User: The target is bis(5'-nucleosyl)-tetraphosphatase [asymmetrical] from an Acholeplasmataceae bacterium.

Target sequence: MITEKSCGGVVFRSFDSIRQYLLVHMLSGHWSFPKGHMETGESEKETAMREIKEETNLDVDIFPGFRESITYSPRSFVVKEVVYFLCRPIIADVIPQFEEIQGAKWFNFNEALNQLTYQKDRNILQLAEAFINQIK

Starting minibinder: MSLEEFAKANPRVAELLEKAAELAKRLGPAIQAKAVQKLVDAESRPVSQMLDNVAEIVDELAEERRRRRRRQ

In silico complex, binder last:
């Protein structure tokens, strides 16, 4: 049994009083949150911040108290965990950095819910929306 | 059903397999061998998940290419 781990973030902002979420358009054609594999010596949060920076050029702060994960088996003898933190950009400009990411865009909640390719990611989005509503 | 047979019936899977092959070729024989093994291992998963599993392999190869650019 091989265990793989990726970390990323649900990155949100308020723009013109509308809450927006950052999604990335993967090379596969899928839309998901920014994430990637943990590297040797990294914490989960370090991985998330690095992957968000690499994929979107955003520096982010991580909110305490939100850590949600998805676990699944993409192939025989492999269990993969994806850990998501809730993040807010320190500086709001987004520039997709690599040809391997076809784009990054901000969506409001309903748009993001419809755009995300996987139900597992939609579930995470709903948890994040609920969490943000409880802050203050 | 083999990946080859599934790809004949599903043009999207065929497209993703071509992307995976192209990316893996540019990353060298060790990565290419790992990609082939991942595809073989994916064949043992439910067929309903085949598209998603192949897409994930494409995205993992793209991530490896990004990692190499960072190191170089």
């Amino acid at each position: 049994m091989i265990t793989e781990k990726s970390c990323g973030g649900v990155v949100f902002r308020s723009f013109d009083s509308i809450r927006q979420y950052l999604l990335v358009h993967m090379l596969s054609g899928h839309w998901s949150f920014p994430k990637g594999h943990m590297e040797t010596g990294e914490s989960e949060k370090e991985t998330a911040m690095r992957e968000i920076k690499e994929e979107t050029n955003l520096d982010v702060d991580i909110f305490p108290g939100f850590r949600e994960s998805i676990t699944y088996s993409p192939r025989s003898f492999v269990v993969k965990e994806v850990v998501y933190f809730l993040c807010r950009p320190i500086i709001a400009d987004v520039i997709p950095q690599f040809e391997e990411i076809q784009g990054a865009k901000w969506f409001n909640f309903n748009e993001a819910l419809n755009q995300l390719t996987y139900q597992k990611d939609r579930n995470i989005l709903q948890l994040a929306e609920a969490f943000i509503n409880q802050i203050k | 059903m083999s990946l080859e047979e599934f790809a004949k019936a599903n043009p999207r899977v065929a497209e993703l397999l071509e992307k995976a092959a192209e990316l893996a070729k540019r990353l060298g024989p060790a990565i290419q061998a790992k990609a082939v093994q991942k595809l073989v291992d994916a064949e043992s998963r439910p067929v309903s998940q085949m598209l998603d599993n192949v897409a994930e392999i494409v995205d993992e190869l793209a991530e490896e290419r990004r990692r190499r650019r960072r190191r170089q």

All structures and outcomes here are computed predictions, untested by experiment.

In the first trial, is the binder's D52W/N53I/R65K/R66K variant predicted to bind the target worse?

Reply: Yes, worse, so the starting design remains the current lead. Binder R65 forms salt bridges with target E99 and E100, which K65 loses. Binder R66 pairs with target E51, E54 and E55, while K66 keeps only E55. Lysine's smaller charged group may span these acids less well than arginine's, but the other edits also alter contacts: W52 adds packing against target Y72 and P74, and I53 gives up a hydrogen bond to the P74 backbone.

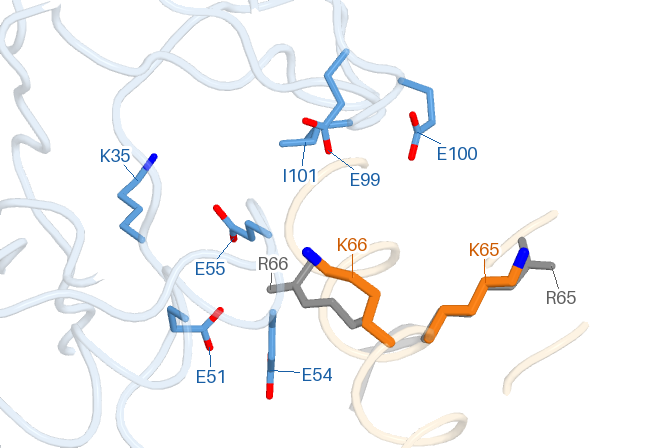
R66K and R65K near target E51, E54, E55, E99 and E100, with old side chains gray, new ones orange and target residues blue. Dashes in these pictures mark polar contacts in a single prediction; the discussion ignores those that don't recur across predictions.

User: Does R12Y/Q49N/E56Q/R67K reduce the binder's predicted hold on the target?

Reply: Yes, greatly, and the variant has no reliable placement. In the current lead, binder E56 pairs with target K80 and hydrogen-bonds to Y72, binder R12 bonds to the target's S28 backbone, and binder R67 pairs with target E39. Neutralizing E56 is one plausible cause.

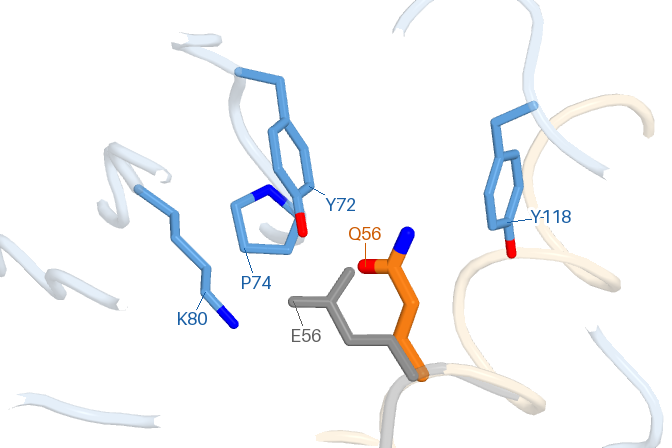
E56Q near target Y72, P74 and K80.

User: What happens to predicted affinity when L23R/E63L is introduced?

Reply: It falls sharply, leaving the binding mode uncertain. Binder L23 rests against target L27, and binder E63 hydrogen-bonds to the backbone and side chain of target H37. Leucine's side chain cannot make those bonds, and arginine brings charge to a greasy contact, so either edit could be responsible.

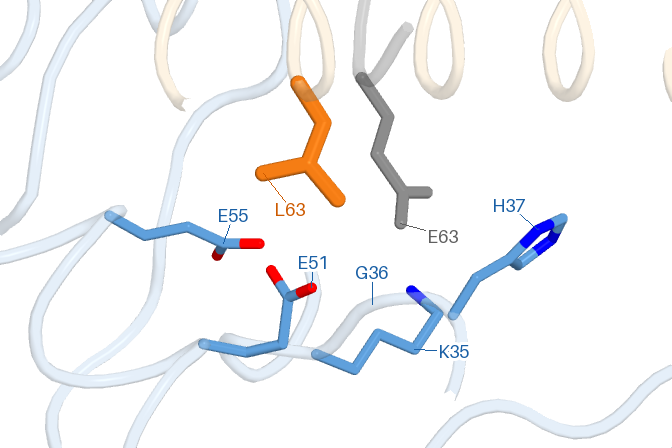
E63L near target G36, H37 and E51.

User: Is the A55Y variant expected to bind worse?

Reply: Yes, worse, with no dependable docking position. Binder A55 only grazes target S28, H30 and Y118, which suggests a gap that accepts a methyl group but is too tight for an aromatic ring.

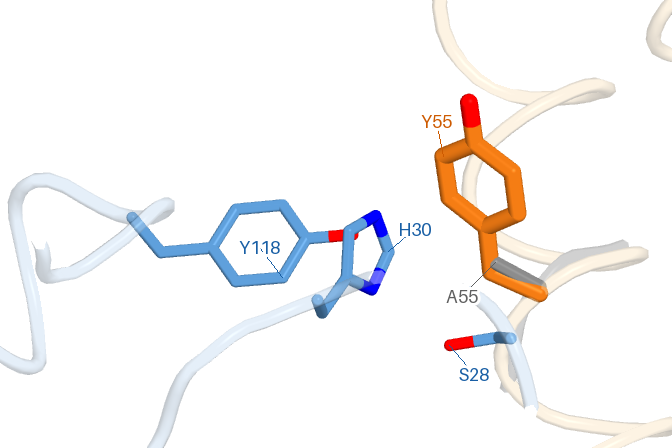
A55Y near target S28, H30 and Y118.

User: Does R45M loosen the modelled hold?

Reply: No, the predicted hold becomes firmer, and this is now the current lead. In the binder's loop, R45 lies against target R75, another arginine. M45 keeps that contact and adds target S73 and S76, while binder D41 gains backbone hydrogen bonding to S76. A flexible, uncharged side chain probably suits this positive spot better. The gain comes even though binder R65 and R69 lose their salt bridges to target E100.

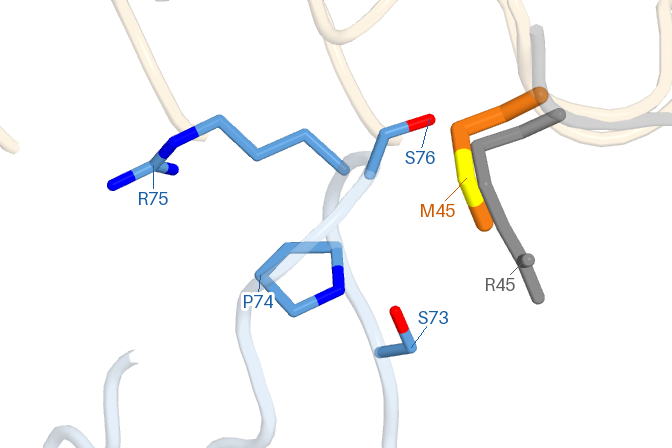
R45M near target S73, P74, R75 and S76.

User: What does M50R/E60D do to computed affinity?

Reply: It rises, and both edits join the current lead. Binder E60 pairs with target R75 and K80 and touches H37, but sits near the like-charged E4. The shorter D60 merely brushes H37, and binder position 50 makes no lasting contact before or after. Binder M45 shifts from target S76 toward P74. With salt bridges lost, the contacts do not readily explain the gain.

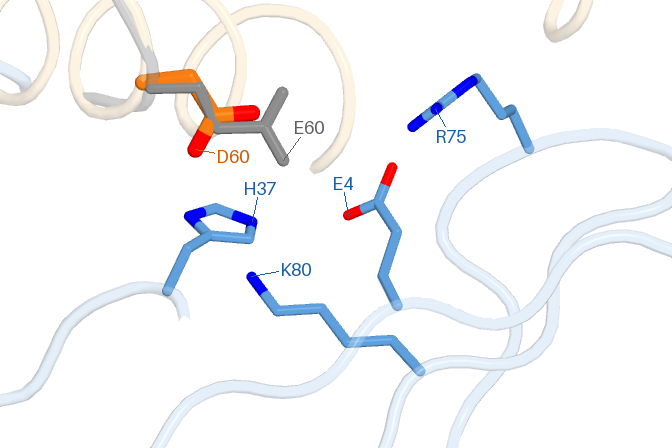
E60D near target E4, H37, R75 and K80.

User: Is F6L/A35V/L51E/N53A predicted to bind worse?

Reply: No, better, and all four edits carry into the current lead. Binder positions 6, 35 and 51 make no consistent target contact, and N53A removes a hydrogen bond to the target's P74 backbone. Nearby, binder D41 now touches target F77, though it loses some bonding to S76, and binder S44 and M45 regain contact with S76. The binder may settle better against this target loop, but no single edit can be credited.

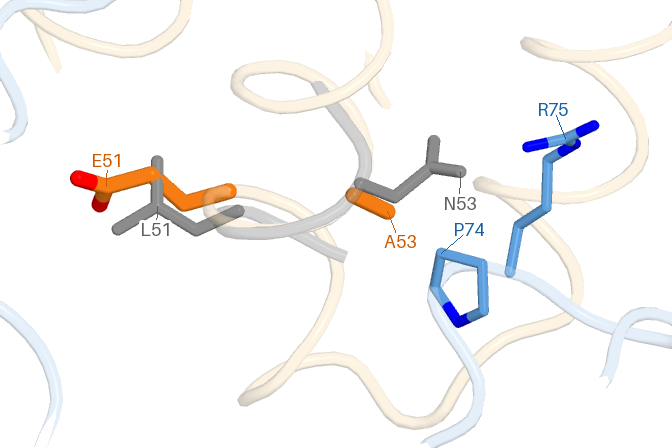
N53A and L51E with target P74 and R75.

User: Does D41V/A53P/E56D/R66N weaken the predicted hold?

Reply: Yes, severely, and no trustworthy complex emerges. Neutral asparagine cannot replace binder R66's salt bridges to target E51 and E55, and proline at 53 may distort the binder's fourth helix, which carries much of the interface. Binder D41 and E56 also touch the target, so the cause is unresolved.

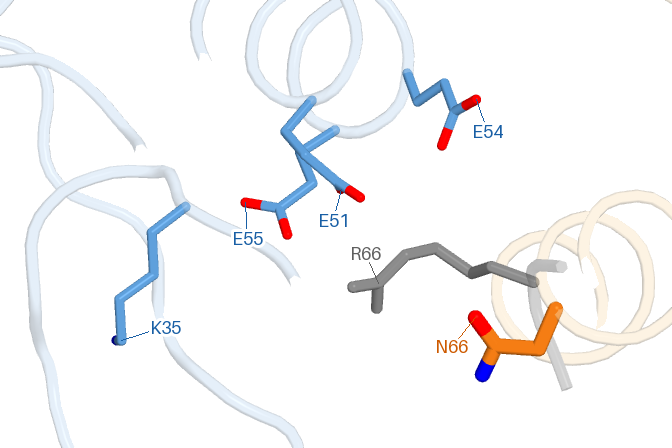
R66N near target K35, E51, E54 and E55.

User: What happens to expected affinity with D41L/A53P/E63D/R67S?

Reply: It drops steeply, and the binder's position becomes unclear. Shortening binder E63 may put target H37 out of reach, and serine cannot supply binder R67's salt bridge to target E39. The helix proline is again a suspect, as is replacing binder D41.

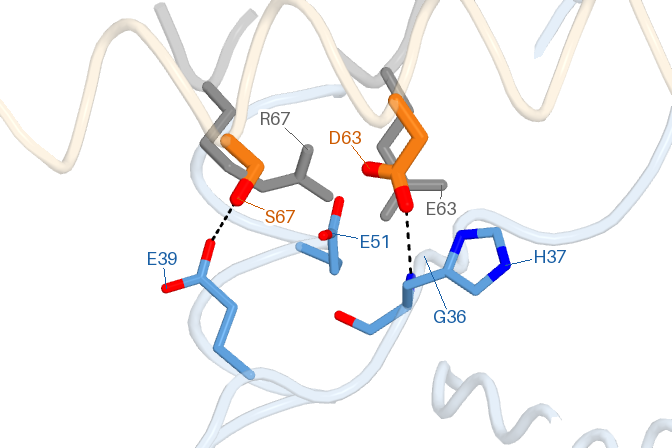
E63D and R67S near target G36, H37, E39 and E51.

User: Is the D59R variant expected to bind worse?

Reply: Yes, far worse, with no convincing fit. Binder D59 nestles against target M26 and S28, hydrogen-bonding to the L27 and S28 backbone and the S28 side chain. Arginine is long and donates hydrogen bonds, so it probably cannot stand in for a compact acceptor at this loop.

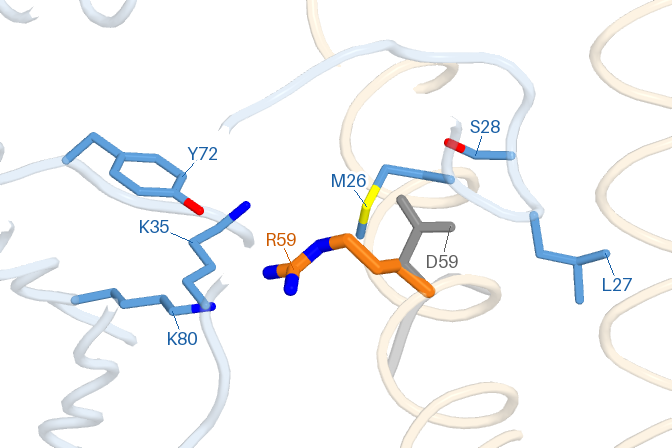
D59R, laid onto the earlier design's pose, near target M26, L27 and S28.

User: Does A42H/S44Q/M45S/D59M reduce the modelled hold?

Reply: Yes, by a lot, and the variant cannot be placed reliably. Methionine lacks the carboxylate that binder D59 offers the target's L27 and S28. The other edits change the binder's surface facing target P74, R75 and S76, so both patches may suffer.

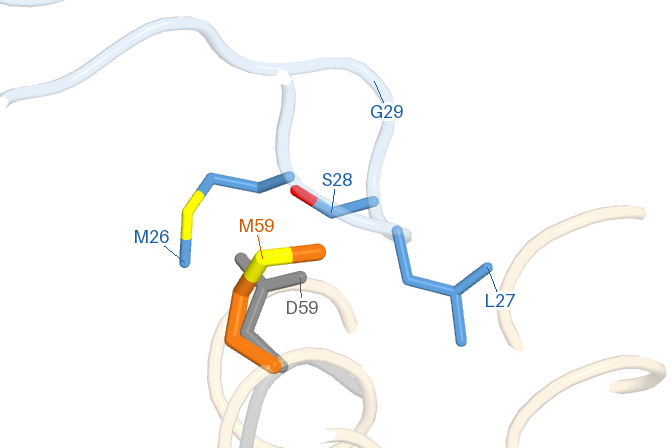
D59M, laid onto the earlier design's pose, near target M26, L27, S28 and G29.

User: How does predicted affinity respond to L23Y/A55W/E56I/R70K?

Reply: It falls a long way, with the bound arrangement in doubt. Isoleucine cannot make binder E56's polar links to target Y72 and K80. Tryptophan at 55 may crowd target S28 and H30, as suspected for tyrosine, while R70K could alter the pairing with target E39 and E54.

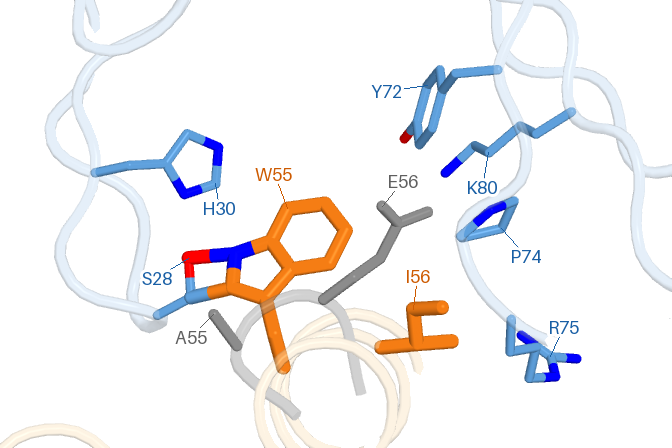
E56I and A55W near target S28, H30, Y72 and K80.

User: Is R12L/D41N/A53R/R67K predicted to bind worse?

Reply: Yes, far worse. Binder L12 loses the arginine's hydrogen bonds to target S28 and H30, and binder N41 lets go of target R75, S76 and F77. Binder R53 presses a positive charge against target R75, which may help push that loop away. Binder K67 keeps the salt bridge to target E39 but sits near the target's like-charged R50.

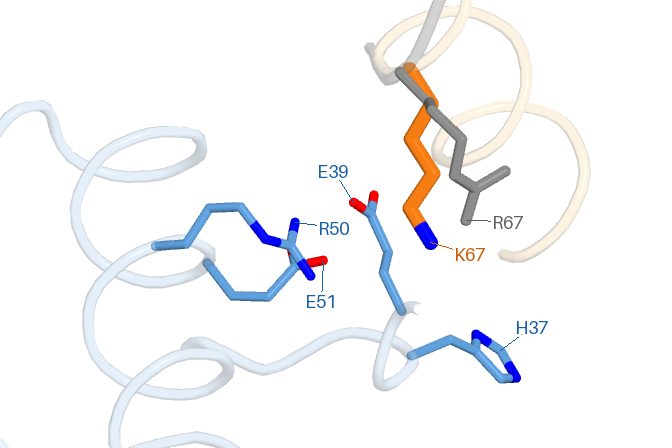
R67K near target H37, E39, R50 and E51.

User: Does A33P/M45E/E56D/R65D lessen the computed hold?

Reply: Yes, greatly, although the contacts do not show clearly why. Binder D56 still engages target Y72 and K80 and adds a salt bridge to R75. Binder E45 hydrogen-bonds to target S76 but loses methionine's contact with P74. Binder K38 and D41 no longer rest against target R75, perhaps because proline at 33 disturbs their helix.

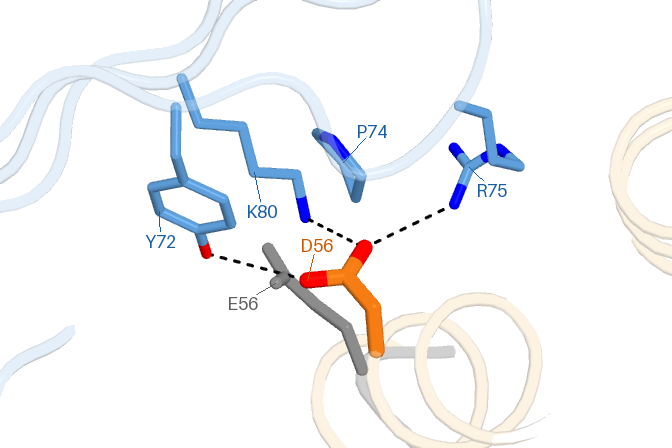
E56D near target Y72, P74, R75 and K80.

User: What happens to modelled affinity with L6F/M45E/D52Q/L61E?

Reply: It falls heavily, and no clear binding geometry remains. D52Q changes the binder residue that hydrogen-bonds to target Y118, and M45E puts charge where methionine lies along the target loop. Binder L6 and L61 make no steady contact with the target, so any effect of theirs may come through the binder's fold.

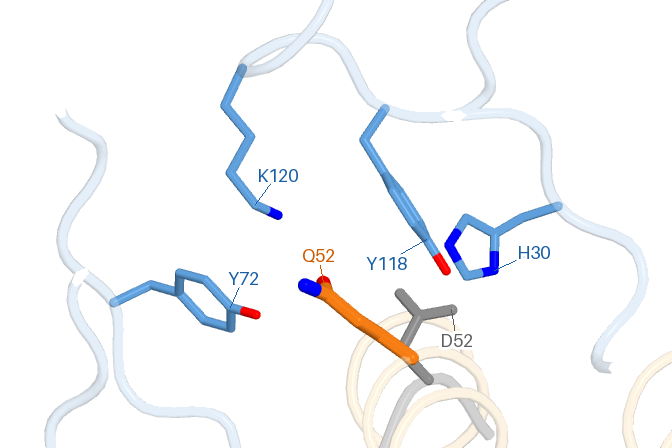
D52Q near target H30, Y72, Y118 and K120.

User: Is the R71F variant expected to bind worse?

Reply: No, about equally in the prediction, so the current lead stays. Binder R71 only skims target E39, and F71 finds no lasting partner. This position seems to contribute little.

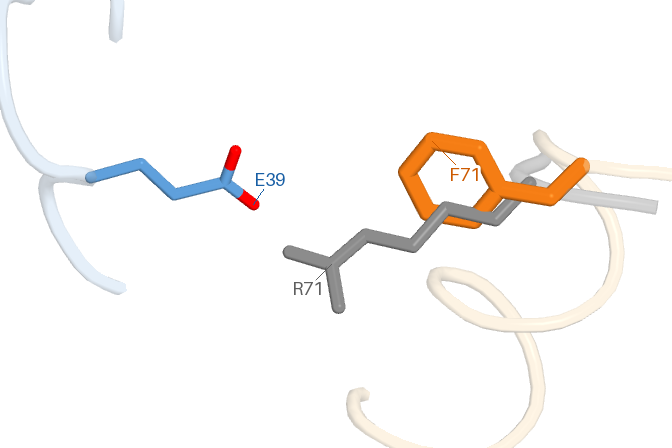
R71F near target E39.

User: Does A42V reduce the predicted hold?

Reply: No, it is essentially unaffected, and the edit is not kept. Alanine and valine both just graze target R75. Binder D41 loses its packing against that arginine, and binder M45 against target S76, at no evident cost.

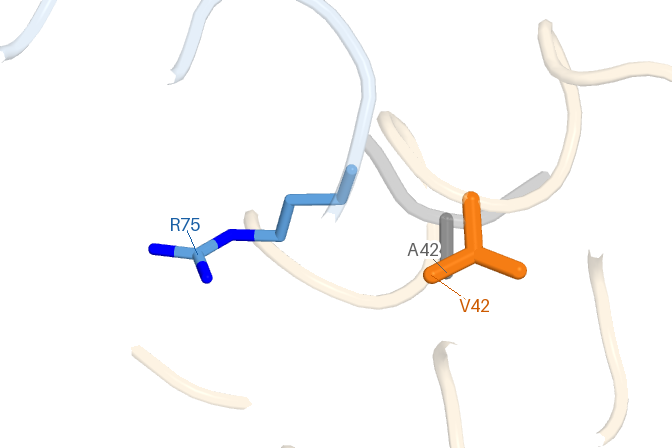
A42V near target R75.

User: Which design comes out best overall?

Reply: The current lead, carrying F6L/A35V/R45M/M50R/L51E/N53A/E60D, is predicted to bind far better than the start, with a confidently modelled interface.

Final sequence: MSLEELAKANPRVAELLEKAAELAKRLGPAIQAKVVQKLVDAESMPVSQREDAVAEIVDDLAEERRRRRRRQ

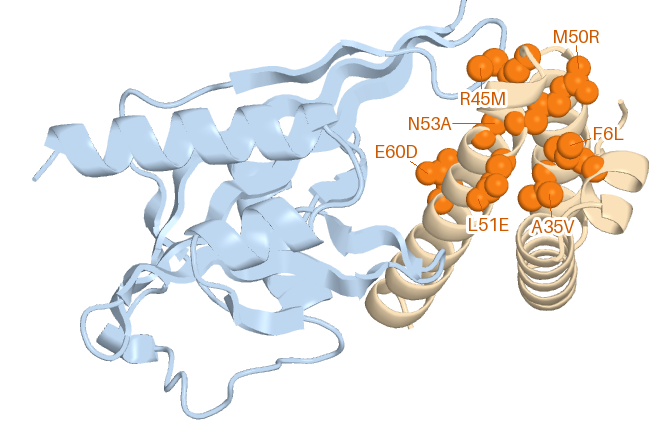
The final complex, with the target pale blue, the binder pale orange and side chains that differ from the start as orange spheres.

User: What does this target want from a binder?

Reply: The predictions favor a binder helix that presents acids followed by arginines. Binder D59 offers a short hydrogen-bond acceptor to target L27 and S28, and is the only one of these acids probed by a lone edit. Contacts and combined edits also support binder D52 at target Y118, E56 at Y72 and K80, and E63 at H37. Further along, binder R66, R67 and R70 meet the target's acidic E39, E51, E54 and E55.

Outside that helix, the predictions favor methionine over arginine at binder position 45, lying along the target's P74 to S76 loop beside binder D41 and S44. Binder R12 adds hydrogen bonds to target S28 and H30.

They disfavor aromatic bulk at binder position 55 and arginine at 59. Less certainly, because those edits come in groups, they disfavor prolines within helices, nonpolar replacements for E56, D59 or E63, and added positive charge beside target R75.